Substitutions in a nanobody against a Clytia hemisphaerica protein

The target is the cnidarian restricted protein of Clytia hemisphaerica.

Target sequence: KSVELMTNTGVKVMTTTMAQAKVCKSAGQAVTYLMKRMYTLQRLANSTLSETSELGYEQLPEDETLAIQGFAICTLRNADGNLLTNAYLNHLMHSVCGQARFYLLNNKKWKVKLEEGRMR

Starting nanobody, numbered sequentially along the chain: QVKLEESGGGLVQAGRSLRLSCAASEHLFSLQEMGWFRQAPGKERESVAVINGIFGITSYADSVKGRFTISRDNAKKTLYLQMNSLKPEDTAVYYCAALRRGRVKYDSWGQGTQVTVSS

All structures and binding outcomes here are predicted by computation, and none has been measured.

Trial 1 makes the substitution G102R in the nanobody's CDR3, and it is predicted to improve binding. The glycine offers only a backbone hydrogen bond to target H94. The arginine instead lies against target E51, Q59 and E62, hydrogen bonds to Q59 and the backbone of L60, and pairs its own backbone with that of E51. Nanobody E33 and S59 also gain hydrogen bonds to the target backbone, at A87 and L84 respectively. A long side chain tipped with hydrogen bond donors probably suits this polar, acidic region. G102R is carried forward.

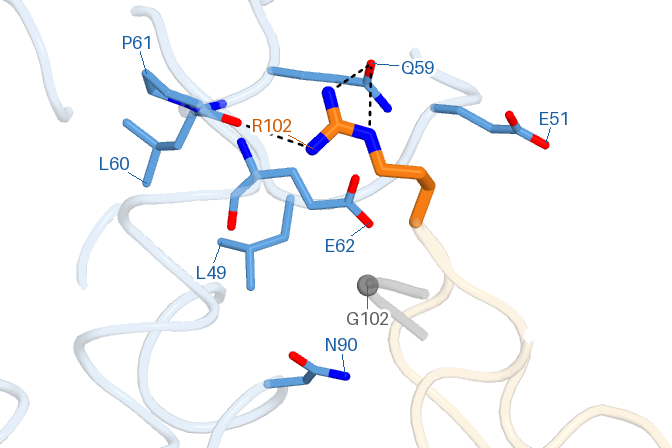
G102R near target E51, Q59, L60 and E62, with the old side chain in gray, the new one in orange and target residues in blue. Here and below, any dashes link polar atoms that lie close in one sampled model; the text counts only contacts that most of the models share.

Trial 2 tries Y106E in CDR3, and computed binding goes down sharply. The tyrosine rests against target A87, whereas the glutamate variant cannot be placed on the target with confidence. Trading an aromatic ring for a charge beside a nonpolar methyl group is a plausible cause, although the ring may also support the CDR3 loop. Y106 stays.

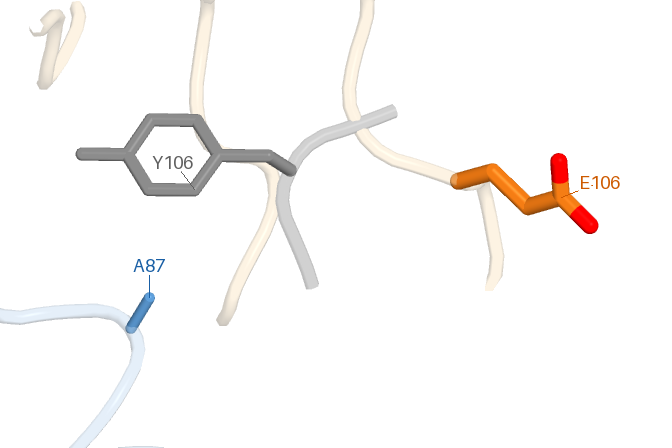
Y106E near target A87, with the variant laid onto the earlier design's pose.

In trial 3, V104G, also in CDR3, comes out far behind in the prediction. The valine touches target S50, N90 and H94, and without it no reliable binding arrangement emerges. Glycine removes the packing surface and makes the backbone more flexible, and either effect could account for the loss. The valine is kept.

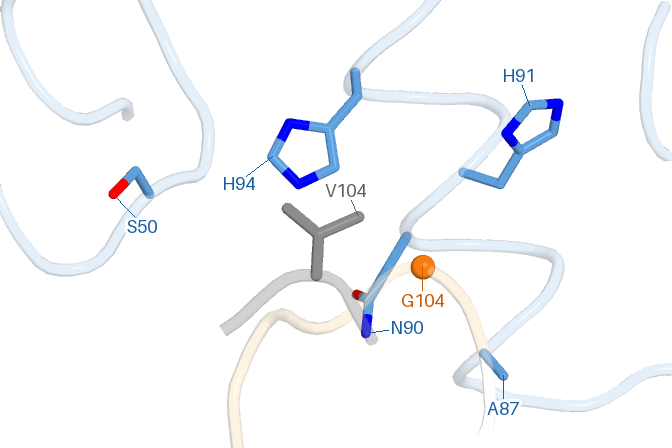
V104G with target S50, N90, H91 and H94.

Trial 4, R101H in CDR3, is predicted to be neutral. The arginine forms a salt bridge with target E62, while histidine hydrogen bonds to that glutamate and adds packing against target L66. Next door, nanobody R102 gains a hydrogen bond to the backbone of target L49 but loses those to E51 and Q59. The gains and losses appear to cancel, and the best design so far retains R101.

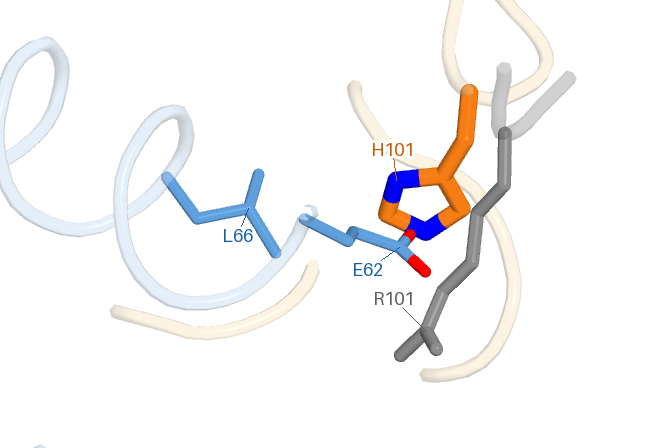
R101H beside target E62 and L66.

Trial 5 introduces F55Y in CDR2, and computed binding is essentially unchanged. Phenylalanine contacts target M6, T9 and G70, and tyrosine keeps M6 and G70. The aromatic ring they share seems to do the useful work, with no hydrogen bond to the target appearing for the added hydroxyl. The substitution is not adopted.

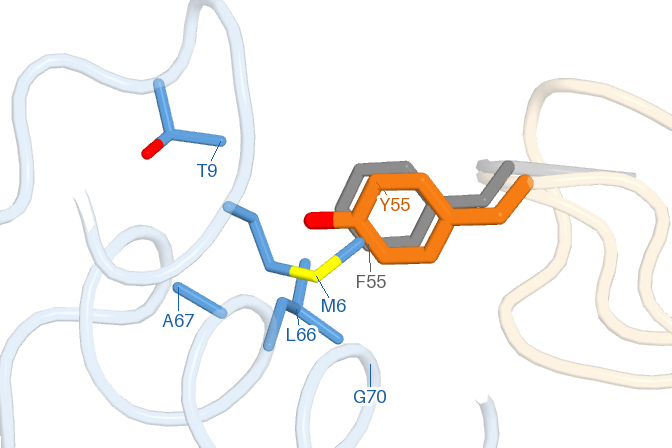
F55Y among target M6, T9, L66 and G70.

Trial 6 places Q32S in CDR1, which is expected to hurt binding. Glutamine lies against target L66 and N86 and hydrogen bonds to N90. Serine only grazes N86, and nanobody V104 also loses its packing against target N90. Both side chains are polar, so the likely difference is reach: serine is too short to span the same gap. Q32 remains.

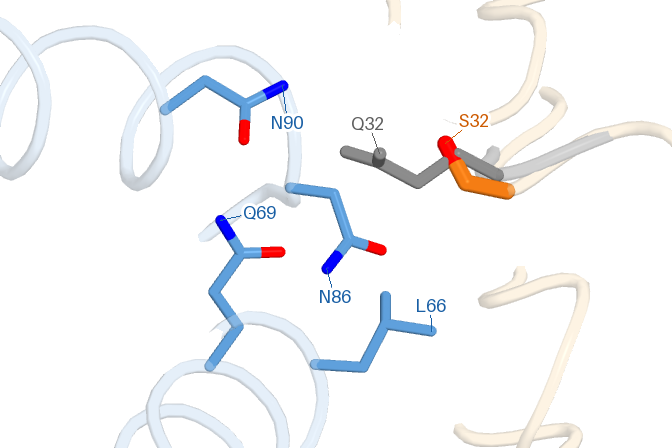
Q32S with target L66, Q69, N86 and N90.

With S59F in CDR2, trial 7 comes out about level with the best design so far in the prediction. Serine touches target L83 and hydrogen bonds to the backbone of L84. Phenylalanine spreads over target L83, L84 and T85 but gives up that bond, and nanobody I57 loses contact with target C74. The broader nonpolar contact apparently just repays these losses, so S59 stays.

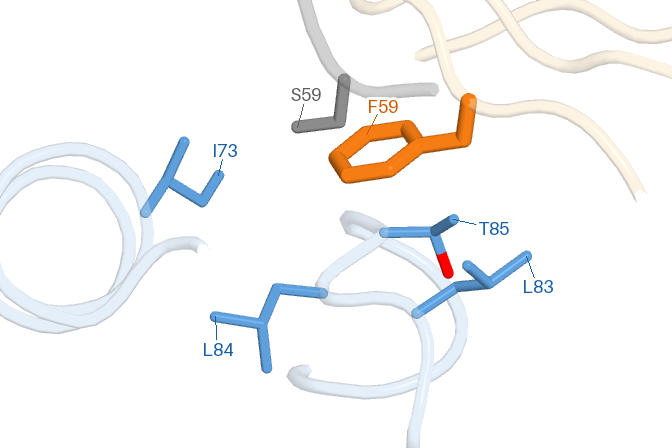
S59F next to target L83, L84 and T85.

Trial 8 combines G53I/I57F/R103S, and the set is predicted to be beneficial. In CDR2, position 53 has no consistent contact with the target as either glycine or isoleucine. At position 57, isoleucine touches target I73 and C74, and the larger phenylalanine extends this largely nonpolar contact to M6 and G70. In CDR3, R103S gives up a salt bridge with target E51 but keeps its backbone hydrogen bond to N90.

Nanobody R102 also shifts, gaining contact with target L49 and S50 and a hydrogen bond to the L49 backbone, while losing its hydrogen bonds to E51 and Q59 and its contact with E62. The wider coverage at position 57 is an appealing explanation, but the substitutions arrive together and none can be credited alone. All three are carried forward.

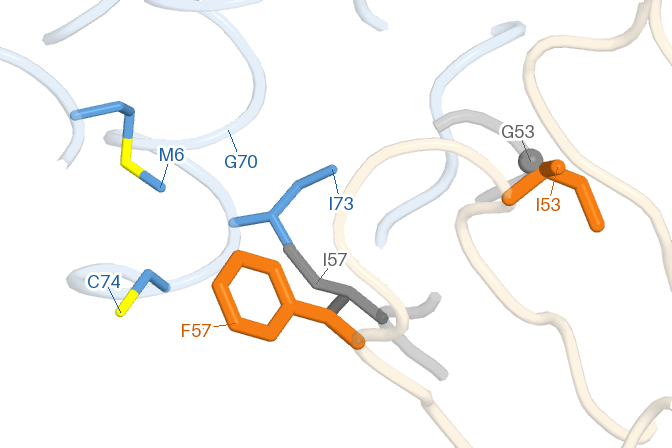
I57F and G53I with target M6, G70, I73 and C74.

Trial 9 makes S103H in CDR3 and leaves predicted binding about where it was. Both residues hydrogen bond to target N90 through their backbone, which may be why the side chain matters little. Elsewhere, nanobody R102 trades packing against target L49 for E62, and nanobody F55 loses contact with target L66. The serine is retained.

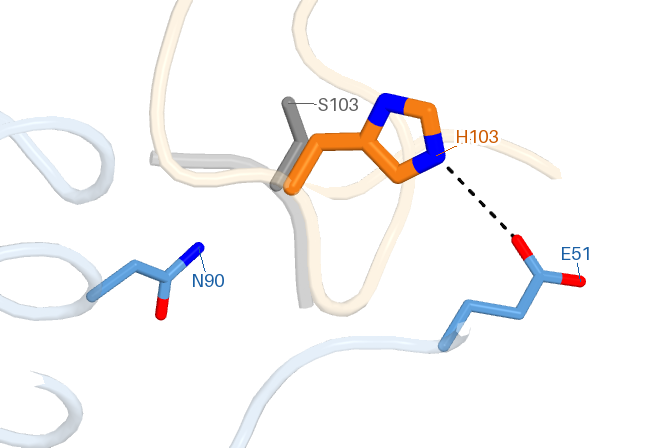
S103H near target E51 and N90.

In trial 10, the CDR3 substitution R100K is expected neither to help nor to hurt. Arginine forms a salt bridge with target E51, whereas lysine keeps the positive charge but only brushes E51 and N90. This suggests that the bridge itself contributes little, as is common when water competes for charged groups. R100 stays in place.

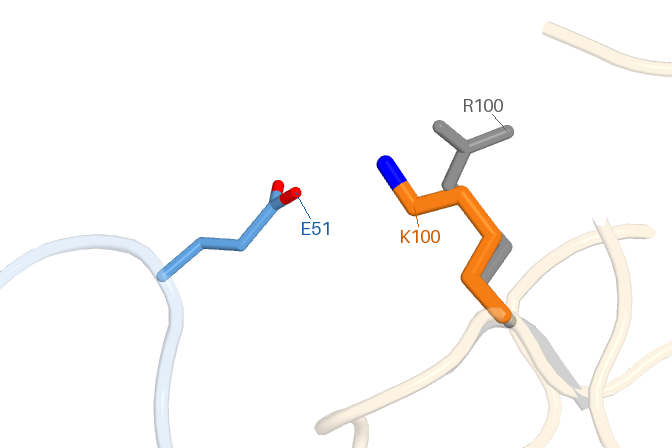
R100K beside target E51.

Trial 11 makes F57Y in CDR2, and computed binding goes up. Phenylalanine contacts target M6, G70, I73 and C74. Tyrosine lets go of M6, keeps the others and adds a hydrogen bond to target N86, while nanobody F55 loses contact with target G70. Since the hydroxyl is the only chemical difference, the new bond is the likely source of the gain. The same hydroxyl is predicted to be neutral at position 55, where it finds no such partner. Y57 joins the best design so far.

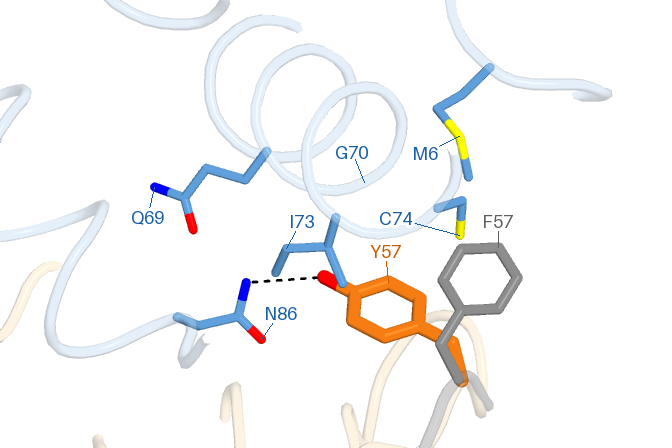
F57Y with target M6, G70, I73, C74 and N86.

Trial 12, E33Q in CDR1, is predicted to be severely deleterious. The glutamate sits against target T85 and N86 and hydrogen bonds to the backbone of N86 and A87. With glutamine, the prediction yields no trustworthy complex. These target residues lie at the start of a helix, where exposed backbone NH groups typically favor a negative charge. Glutamine has nearly the same shape but is uncharged and replaces an acceptor oxygen with a donor group, so it probably caps the helix poorly. E33 is kept.

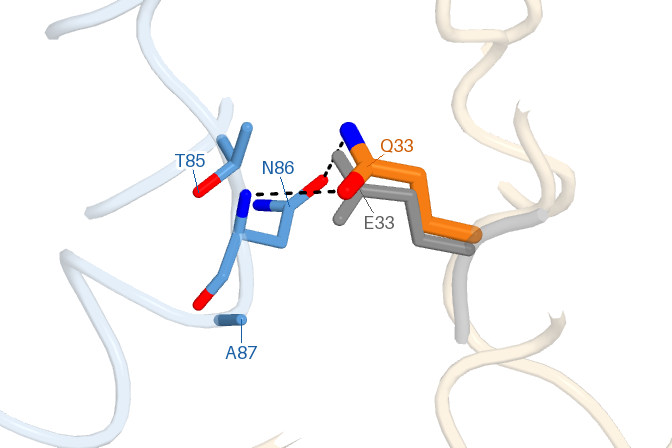
E33Q alongside target T85, N86 and A87.

Trial 13 puts R101Y into CDR3 and comes out behind in the prediction. The salt bridge to target E62 disappears, and tyrosine makes only glancing contact with target L66. Nanobody Q32 and I54 also lose their packing against L66, and F55 loses target T9. Histidine, tolerated here in an earlier design, still bonds to E62, so keeping a polar link to that glutamate may matter more than having arginine itself. R101 remains.

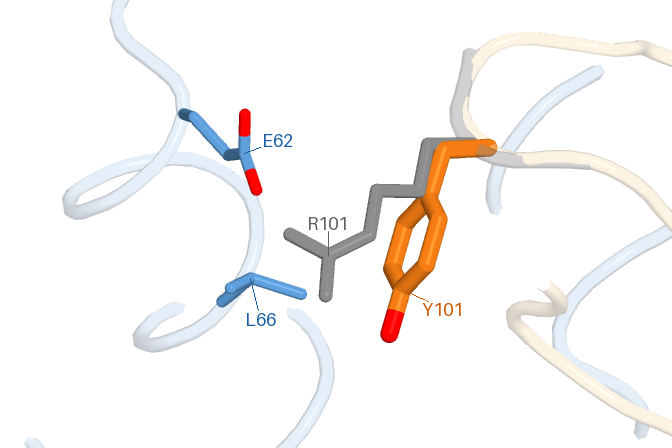
R101Y beside target E62 and L66.

In trial 14, R102F in CDR3 is predicted to impair binding. Arginine hydrogen bonds to the backbone of target L49 and L60 and lies against E51 and Q59. Phenylalanine settles against target L49, E62, T65 and L66, but its ring cannot supply those bonds. Nanobody Q32 also loses contact with target L66, and Y57 loses its hydrogen bond to target N86. The new packing seems a poor exchange for the polar interactions, and R102 is retained.

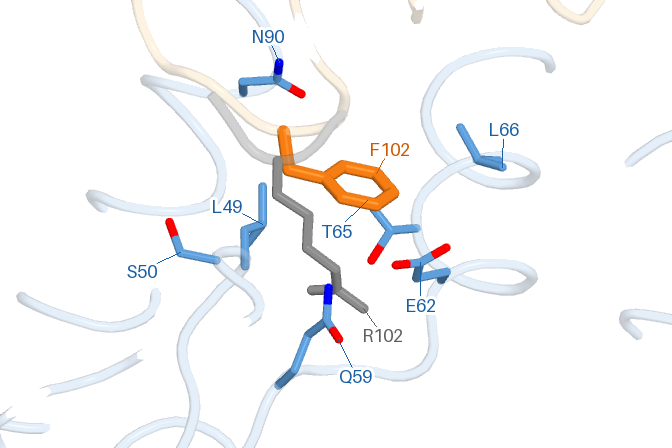
R102F among target L49, Q59, E62, T65 and L66.

Trial 15 tests L99W in CDR3, and computed binding goes down steeply. Leucine fits against target N86 and A87, while the tryptophan variant has no dependable placement. The much larger ring probably crowds the spot that nanobody E33 also contacts, although there are no reliable new contacts to confirm this. L99 stays.

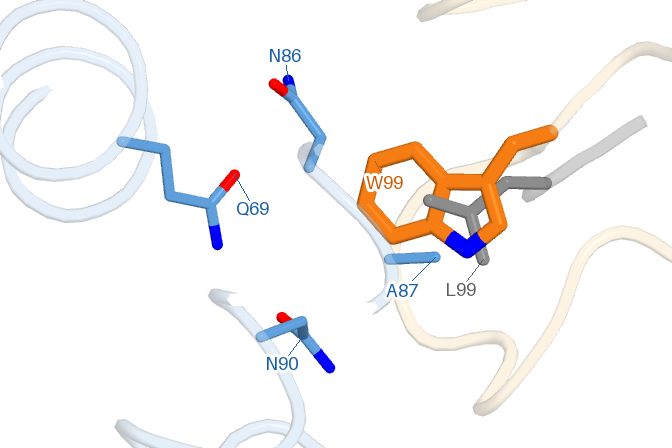
L99W with target Q69, N86, A87 and N90.

Trial 16 makes E33R in CDR1, which is expected to hurt binding greatly. Glutamate contacts target T85 and bonds to the backbone of N86 and A87, but with arginine the prediction no longer settles on a credible complex. A longer, positive side chain is a poor match for backbone NH groups. Taken with E33Q, this points to a need for the carboxylate, and the substitution is discarded.

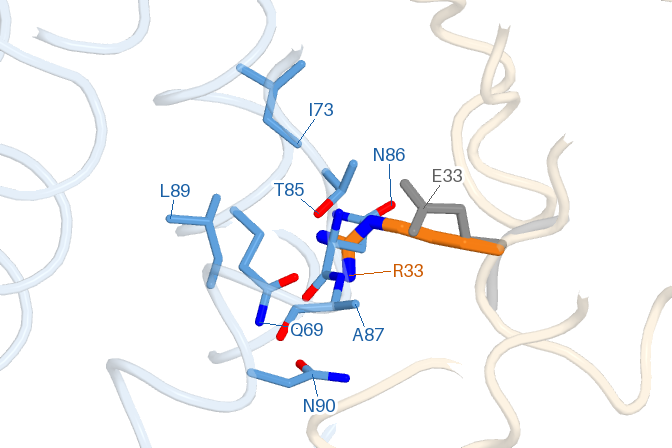
E33R near target T85, N86 and A87, with the variant laid onto the earlier design's pose.

The best design overall is the one from trial 11, which carries G53I/I57Y/G102R/R103S relative to the start. It comes out far ahead of the starting nanobody in the prediction, and its interface is modelled with confidence.

Final nanobody sequence: QVKLEESGGGLVQAGRSLRLSCAASEHLFSLQEMGWFRQAPGKERESVAVINIIFGYTSYADSVKGRFTISRDNAKKTLYLQMNSLKPEDTAVYYCAALRRRSVKYDSWGQGTQVTVSS

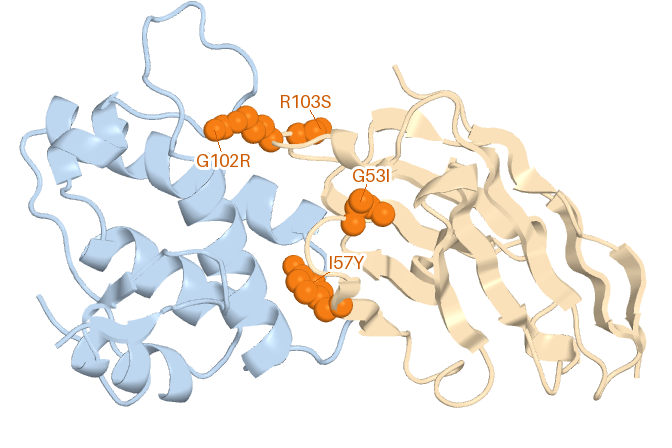
The whole final complex, with the target in pale blue, the nanobody in pale orange and the side chains that differ from the start as orange spheres.

The predictions favor a binder that fits closely around the target helix running from N86 to H94. On the nanobody, this calls for glutamate at 33 to meet the helix backbone, a side chain with glutamine's reach at 32, and packing from L99, V104 and Y106. Tyrosine at 57 is favored for covering target G70, I73 and C74 while bonding to N86. Toward target L49 to E62, the preference is for arginine at nanobody position 102 to bond to the loop backbone, and for a residue at 101 that can bond to E62.

Nanobody positions 55, 59, 100 and 103 tolerate the alternatives tried singly, without predicted gain. The changes to avoid are neutralizing or reversing the charge at 33, adding bulk at 99, stripping the side chain from 104 and replacing the ring at 106 with an acid. Less severely, the predictions also disfavor shortening 32, or trading the polar bonds at 101 and 102 for aromatic rings that make none.